The target is an ankyrin repeat domain-containing protein from Nocardia.

Target sequence: MAVVRGDADEVRRAHEAGVDLASVTTPAEWPPLCAAAYSGSPECVQLLLRAGARVDVRMGPQAGSSGGKTPRELAAMHVTDGTAEILRLLAQ

Starting minibinder sequence: SSEKAADLIEKSYKRLRTEIGLSPEQAKEALRPAALDFVESFEEGRVSLRGVLEAMKESVRKLAKSKGPAALSPGQAKRVIKLLEEIYEEVN

Backbone model:
Amino acid sequence: MAVVRGDADEVRRAHEAGVDLASVTTPAEWPPLCAAAYSGSPECVQLLLRAGARVDVRMGPQAGSSGGKTPRELAAMHVTDGTAEILRLLAQ
Amino acid sequence: SSEKAADLIEKSYKRLRTEIGLSPEQAKEALRPAALDFVESFEEGRVSLRGVLEAMKESVRKLAKSKGPAALSPGQAKRVIKLLEEIYEEVN
């Protein structure tokens, strides 16, 4: 899934095609916003927020060390060049 | 507030990179503990702008004593801490 890879162009095209980005299933059952926050793509995070993704979603309990984590926690756990912007986006 | 704390983190990343010239790795490692503290405090409904600043300063001190790609010289660490305090005063 393009959200896991942080491919903002592909995610944007899916949104424009009418795909409900907030409800799509990702590999290993990652909520899309969690996947975007972990991958370090501020543009993907922004697109998902515009599509109505909830910031309070959590990883399922079966996700090992990521289990129960929110998008904010995942962004902080996997620091990238995009982390500061992602944290600002998720604070709104 | 949480908005001010996110602003502090973002401005700190940008200015450490541009004004001090830290590498991306140096800037990310300086901010990682503060990002984790911010997220934890946010989830508890208590965000401390001073706490974020102190977490960044502590991380910088540790980097000044470390080895590896994110290490800072004592001179760099001193300049970084001074700049972080200045940014804090601007945001606060």

Every structure and outcome here is a computed prediction, plausible but not checked by experiment.

## Candidate 1: Glu43 to Ile

We begin in the binder's second helix, changing Glu43 to Ile. The starting design, our running best, has no reliable placement on the target, so we cannot say what the glutamate touches.

Predicted affinity falls, and we keep the starting design. The candidate has no reliable placement either. A negative charge has given way to a branched hydrophobic group, but no contact tells us why that costs something.

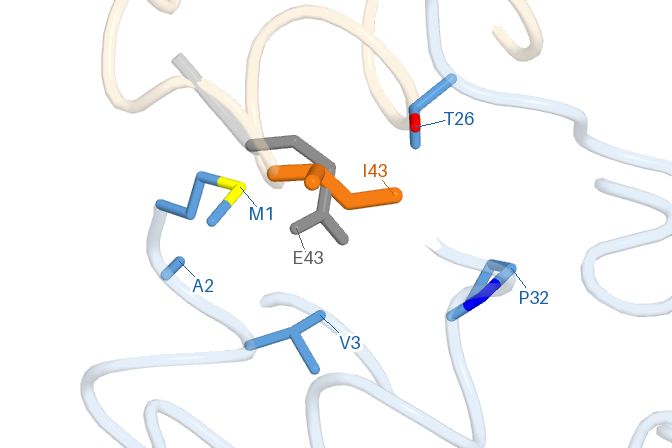
Glu43 to Ile near target Met1, Ala2, Val3, Thr26 and Pro32, with the old binder overlaid on the new pose, the old side chain gray, the new one orange and target residues blue. Here and below, any dashes link polar atoms that lie close in one sampled model; the discussion ignores those that don't recur across predictions.

## Candidate 2: Ile20 to Val

Next, in the binder's first helix, we change Ile20 to Val. The isoleucine has no known partner on the target.

Predicted affinity holds about level, and the substitution is not kept. The binding mode is still uncertain. Valine is isoleucine less one carbon, so the chemical change may simply be too mild to matter here.

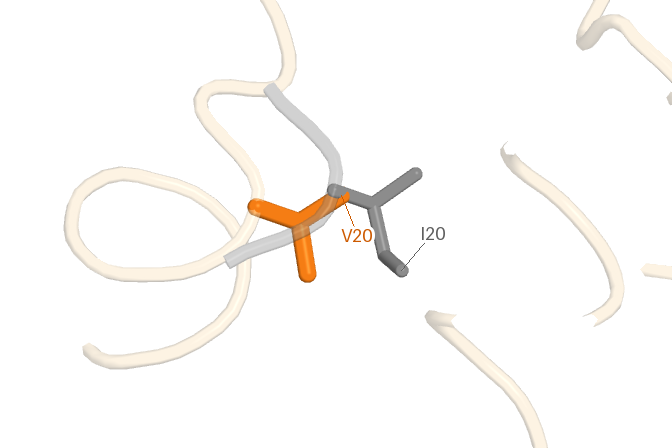
Ile20 to Val, with no target residue near enough to be drawn.

## Candidate 3: Glu10 to Ser

Staying in the first helix, we change Glu10 to Ser, replacing a long acidic side chain of undetermined contacts with a short, neutral one.

The two designs perform much alike in silico, so Glu10 stays. Neither docks convincingly, which means we learn little about what this glutamate could do in a well-defined interface.

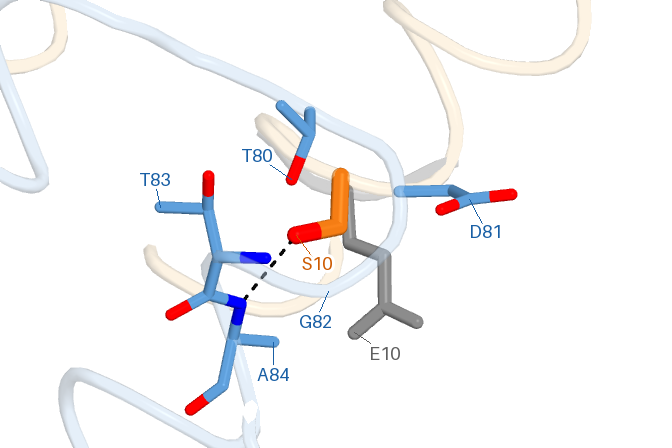
Glu10 to Ser near target Thr80, Asp81, Gly82, Thr83 and Ala84, with the old binder overlaid on the new pose.

## Candidate 4: Val39 to Pro

Back in the binder's second helix, we change Val39 to Pro. We cannot yet assign the valine any contacts.

This candidate underperforms the running best in silico and is dropped. Its position on the target is unresolved. Proline lacks the backbone hydrogen that a helix uses for hydrogen bonding, so a distorted helix is one possible cause.

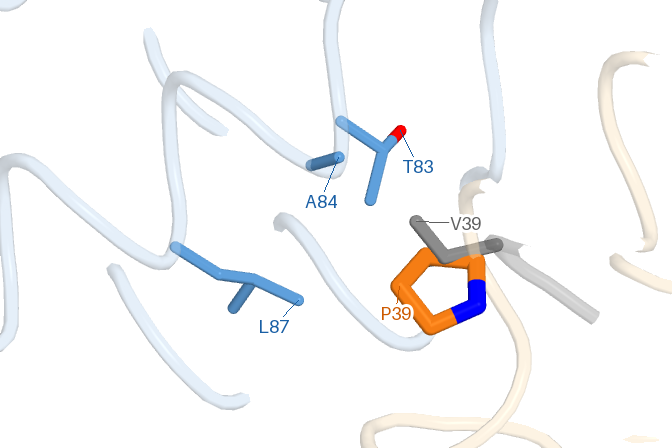
Val39 to Pro near target Thr83, Ala84 and Leu87, with the old binder overlaid on the new pose.

## Candidate 5: Asp7 to Glu

Now we change Asp7 to Glu in the first helix, where the aspartate has no established target neighbor.

There is no real movement in predicted affinity, and the running best stands. The charge is the same and reaches one carbon farther, which is apparently not enough to settle the binder in one place.

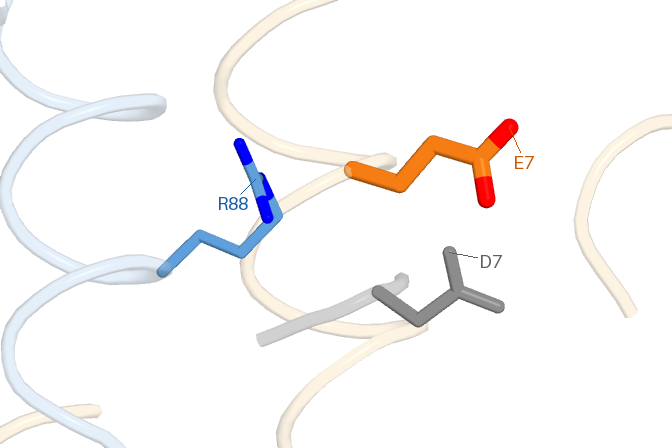
Asp7 to Glu, shown with target Arg88.

## Candidate 6: Glu10 to Pro

We return to the first helix and change Glu10 to Pro, with the glutamate's partners still unknown.

Predicted affinity drops, so we keep the glutamate. No trustworthy complex emerges. Since serine is tolerated here, the penalty probably comes from proline straining the helix, more than from the missing charge.

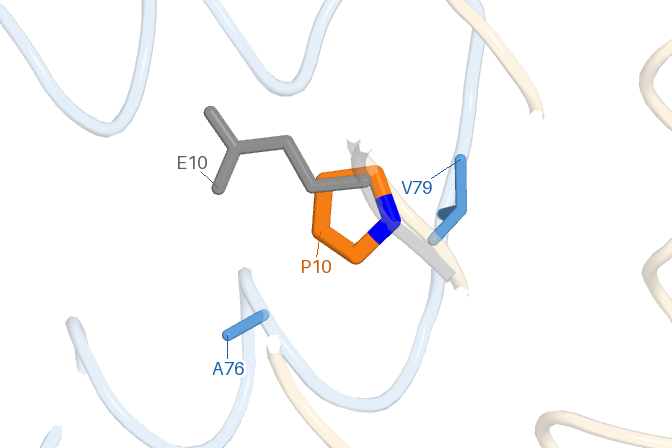
Glu10 to Pro near target Ala76 and Val79, with the old binder overlaid on the new pose.

## Candidate 7: Glu43 to Arg

Changing Glu43 to Arg reverses a charge on the binder's second helix. What that charge faces remains undetermined.

In silico, the arginine version underperforms, and we set it aside. It gives us no dependable contacts. Isoleucine and arginine have little in common, which suggests that losing the glutamate is what matters.

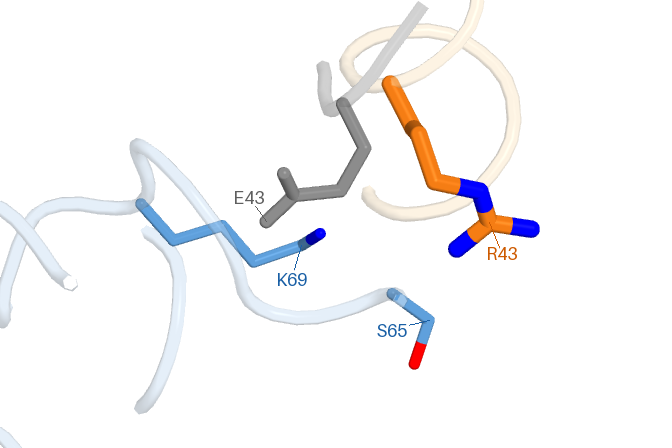
Glu43 to Arg near target Ser65 and Lys69, with the old binder overlaid on the new pose.

## Candidate 8: Val39 to Ile

Here we change Val39 to Ile, adding one carbon to a second-helix residue whose surroundings we cannot define.

The result is a fall in predicted affinity, and valine stays. Again the docking is uncertain. Helix breaking could account for proline but hardly for isoleucine, so this position may also be particular about size or shape.

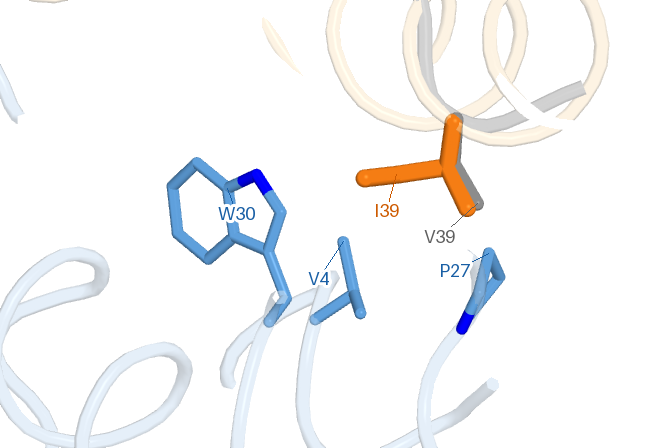
Val39 to Ile near target Val4, Pro27 and Trp30, with the old binder overlaid on the new pose.

## Candidate 9: Ala35 to Ser

One turn earlier in the same helix, we change Ala35 to Ser. No target contact can be assigned to the alanine.

The candidate underperforms in silico and goes no further. It has no settled binding mode. Serine is more polar than alanine and less favorable in a helix, and either property could be responsible.

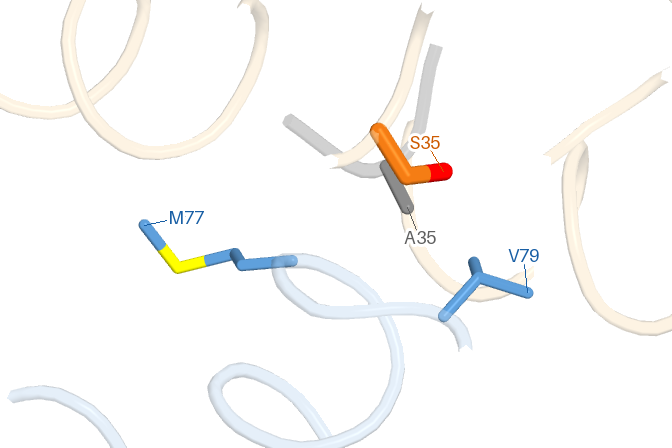
Ala35 to Ser near target Met77 and Val79, with the old binder overlaid on the new pose.

## Candidate 10: Glu86 to Lys

We move to the binder's fourth helix and change Glu86 to Lys, at another position with no known partner.

Predicted affinity is essentially unchanged, and we do not carry the lysine forward. The placement stays ambiguous. Indifference to a full charge reversal would fit a side chain that faces solvent.

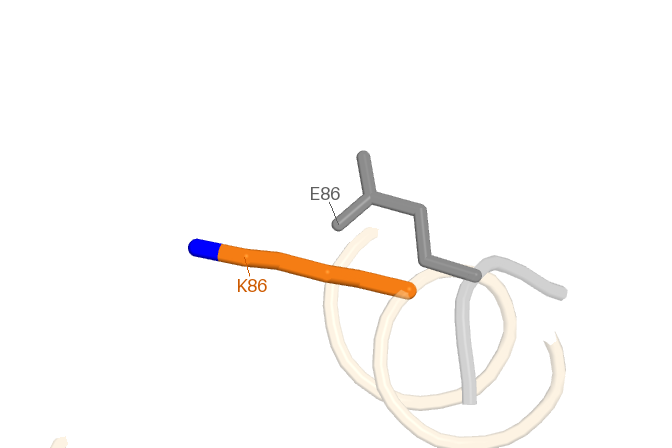
Glu86 to Lys, with no target residue within drawing range.

## Candidate 11: Glu43 to His

In the second helix we change Glu43 to His, putting a polar, mostly neutral ring in place of an acid whose contacts remain unknown.

Down goes the predicted affinity, and Glu43 is retained. We still have no credible complex. Hydrophobic, positive and polar replacements all lose ground here, consistent with a preference for negative charge.

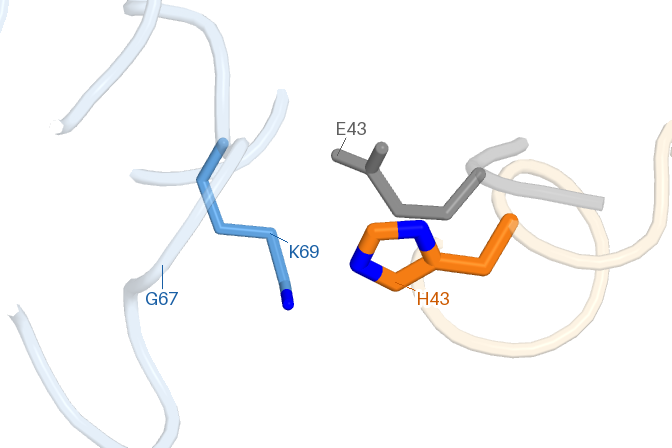
Glu43 to His near target Gly67 and Lys69, with the old binder overlaid on the new pose.

## Candidate 12: Val39 to Met

Next we change Val39 to Met, offering a longer, flexible side chain where the valine's contacts are still undefined.

Methionine underperforms valine in silico, so the running best is unchanged. There is no reliable interface to explain this. With proline and isoleucine also disfavored, valine's compact shape may be what suits this spot.

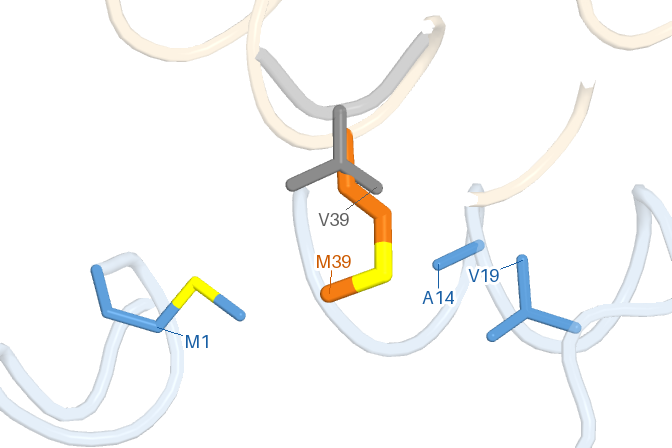
Val39 to Met near target Met1, Ala14 and Val19, with the old binder overlaid on the new pose.

## Candidate 13: Ala6 to Lys

Near the start of the binder's first helix, we change Ala6 to Lys. We have no dependable view of what the alanine touches.

Predicted affinity declines, and the lysine is discarded. The candidate finds no definite site, so we cannot tell whether the added length or the positive charge is the problem.

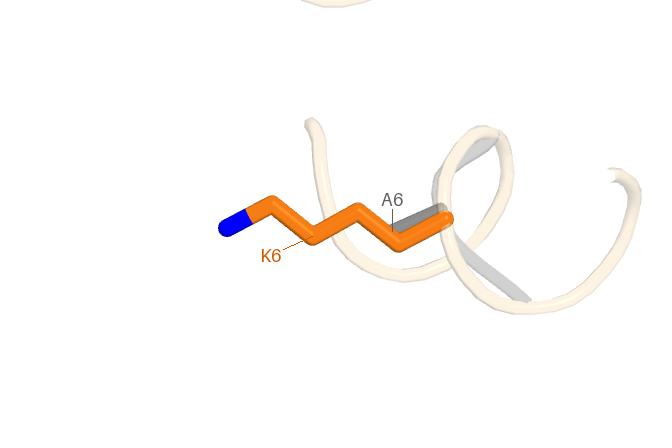
Ala6 to Lys, with the old binder overlaid on the new pose and no target residue close enough to show.

## Candidate 14: Phe38 to Met

In the second helix we change Phe38 to Met. The aromatic ring has no identified partner at this stage.

Against the running best, this candidate underperforms in silico, and Phe38 stays. Its docking is unreliable too. Both residues are hydrophobic, so the bulk or rigidity of the ring may matter, either within the binder or against the target.

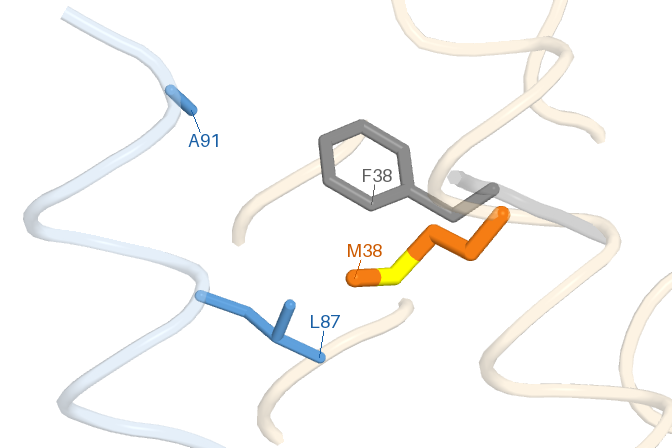
Phe38 to Met, shown with target Leu87 and Ala91.

## Candidate 15: Leu36 to His

Close by, we change Leu36 to His, exchanging a hydrophobic side chain of unknown contacts for a more polar one.

Predicted affinity stays about where it is, and we keep the leucine. With neither design firmly placed, we can say only that this background tolerates the exchange.

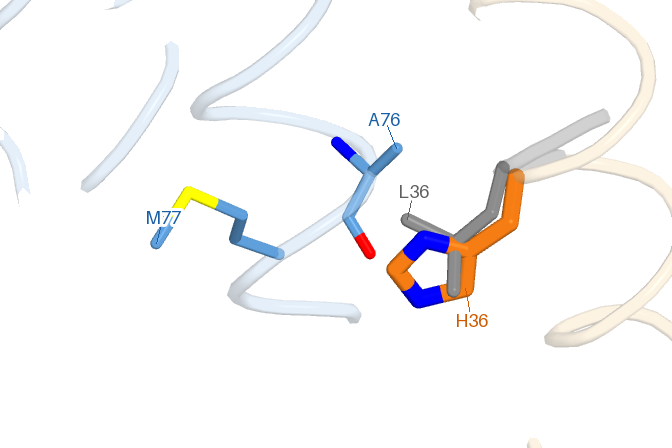
Leu36 to His, shown with target Ala76 and Met77.

## Candidate 16: Asp7 to Arg

We revisit the first helix and change Asp7 to Arg. The aspartate still has no assigned contact.

The candidate is roughly on a par with the running best in silico and is not adopted. Its placement remains in doubt. Glutamate and arginine are both tolerated, so charge at position 7 seems to matter little.

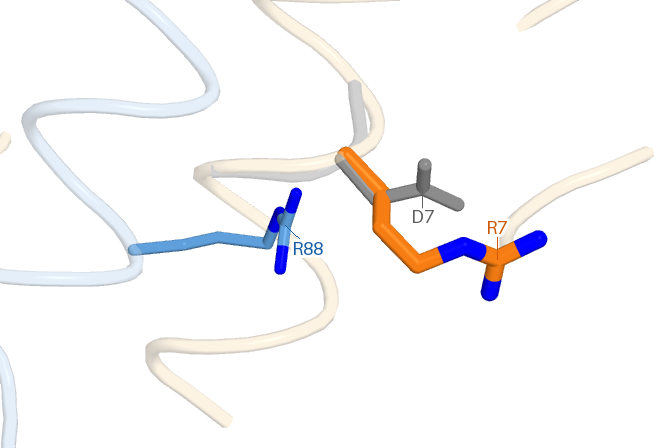
Asp7 to Arg near target Arg88, with the old binder overlaid on the new pose.

## Candidate 17: Phe42 to Glu

In the binder's second helix we change Phe42 to Glu, replacing an aromatic ring with an acid. The ring has no contacts we can trust.

Predicted affinity rises, and this candidate becomes the running best. We now have a credible complex, in which binder Glu42 forms a salt bridge with Arg72, on a target helix. Phenylalanine cannot offer that charge pairing, which probably helps fix the binder in one orientation.

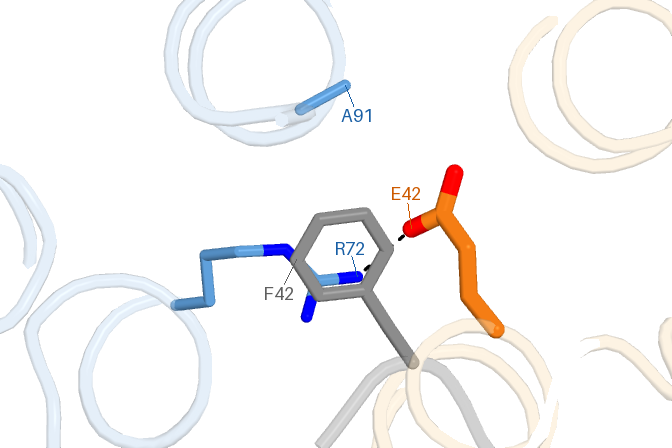
Phe42 to Glu, shown with target Arg72 and Ala91.

## Candidate 18: Glu10 to Phe

With Glu42 in place, we change Glu10 to Phe in the first helix. In the running best, this glutamate rests against target Ala84 and forms a salt bridge with target Arg88.

The candidate underperforms by a wide margin in silico, and we keep Glu10. The binder no longer has a well-defined position on the target. The likely reason is the lost salt bridge, perhaps compounded by a bulky ring crowding the target helix. Serine also removes the charge without a clear penalty, but that comparison uses the starting design, which has no settled interface to lose.

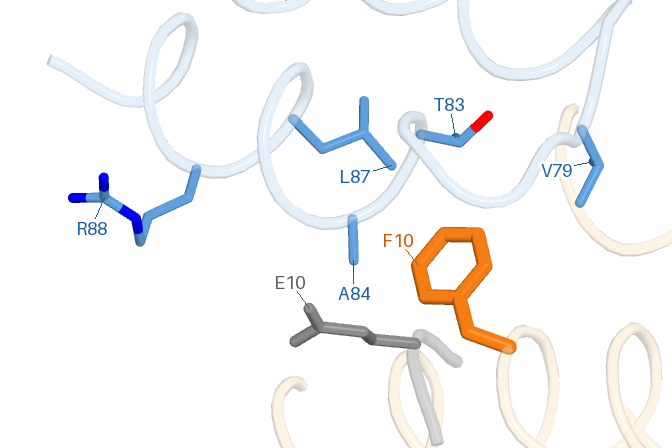
Glu10 to Phe, shown with target Val79, Thr83, Ala84, Leu87 and Arg88.

## Candidate 19: Ala6 to Leu

Again building on the Glu42 design, we change Ala6 to Leu. The small alanine, in the binder's first helix, touches only target Arg88.

Predicted affinity rises sharply, and we have a new running best. Leu6 keeps the contact with Arg88 and also reaches target Ala84 and Leu87. Elsewhere, binder Val39 gains a contact with target Leu87, and binder Glu43 loses an unfavorable approach to the like-charged target Glu73.

Leucine probably fills out a hydrophobic patch formed by Ala84, Leu87 and the carbon stem of Arg88, seating the binder better. Length alone seems insufficient, since lysine underperforms here in the starting design, and its charge would be poorly matched to Arg88.

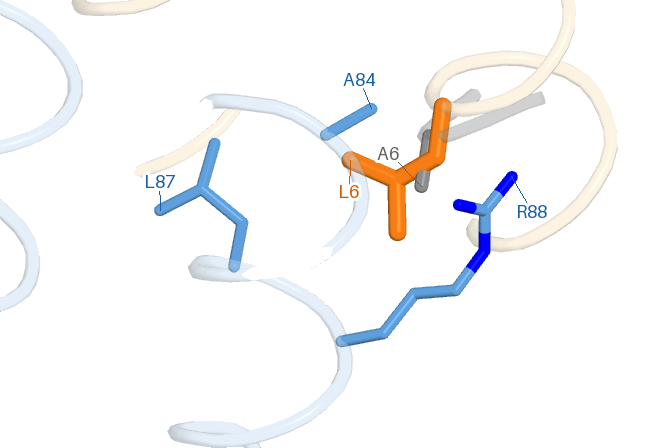
Ala6 to Leu, shown with target Ala84, Leu87 and Arg88.

## What this target wants from a binder

The best design overall carries two substitutions, Phe42 to Glu and Ala6 to Leu. It far outperforms the starting design in silico, and its interface is modelled with confidence.

Final sequence: SSEKALDLIEKSYKRLRTEIGLSPEQAKEALRPAALDFVESEEEGRVSLRGVLEAMKESVRKLAKSKGPAALSPGQAKRVIKLLEEIYEEVN

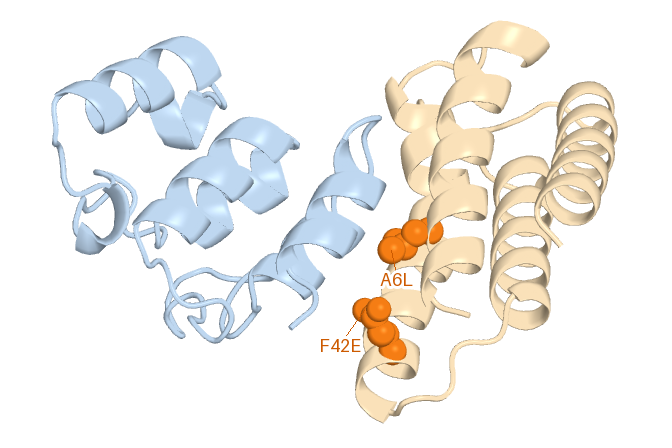
The whole final complex, with the target pale blue, the binder pale orange and the substituted side chains, Leu6 and Glu42, as orange spheres.

The predictions favor a binder whose first two helices present a hydrophobic center flanked by acids. Binder Glu42 and Glu43 pair with target Arg72, while binder Glu3 and Glu10 pair with target Arg88. The substitutions support glutamate at 42, 43 and, once the binder is seated, 10. Position 3 is untested.

In the center, the predictions favor leucine at binder position 6, against target Ala84, Leu87 and Arg88. Binder Phe38 and Val39 also meet target Leu87, with Val39 touching Arg72 as well, and binder Ala35 and Leu36 lie against target Ala76. An aromatic ring at 38, a compact valine at 39 and a small nonpolar residue at 35 are preferred, though those comparisons all come from uncertain complexes.

Binder Tyr13, Lys28, Leu31 and Arg32 complete the interface, together covering target Met77 and the loop from His78 to Asp81. None is varied, so their preferences remain open. Binder positions 7, 20 and 86 lie outside the final interface and tolerate the changes tried.

The predictions argue against proline in these helices, phenylalanine at 10 or 42, lysine at 6, a larger residue at 39 and giving up the acid at 43. They favor keeping the binder's acids beside the two target arginines and clear of target Glu73, with close hydrophobic packing around target Leu87.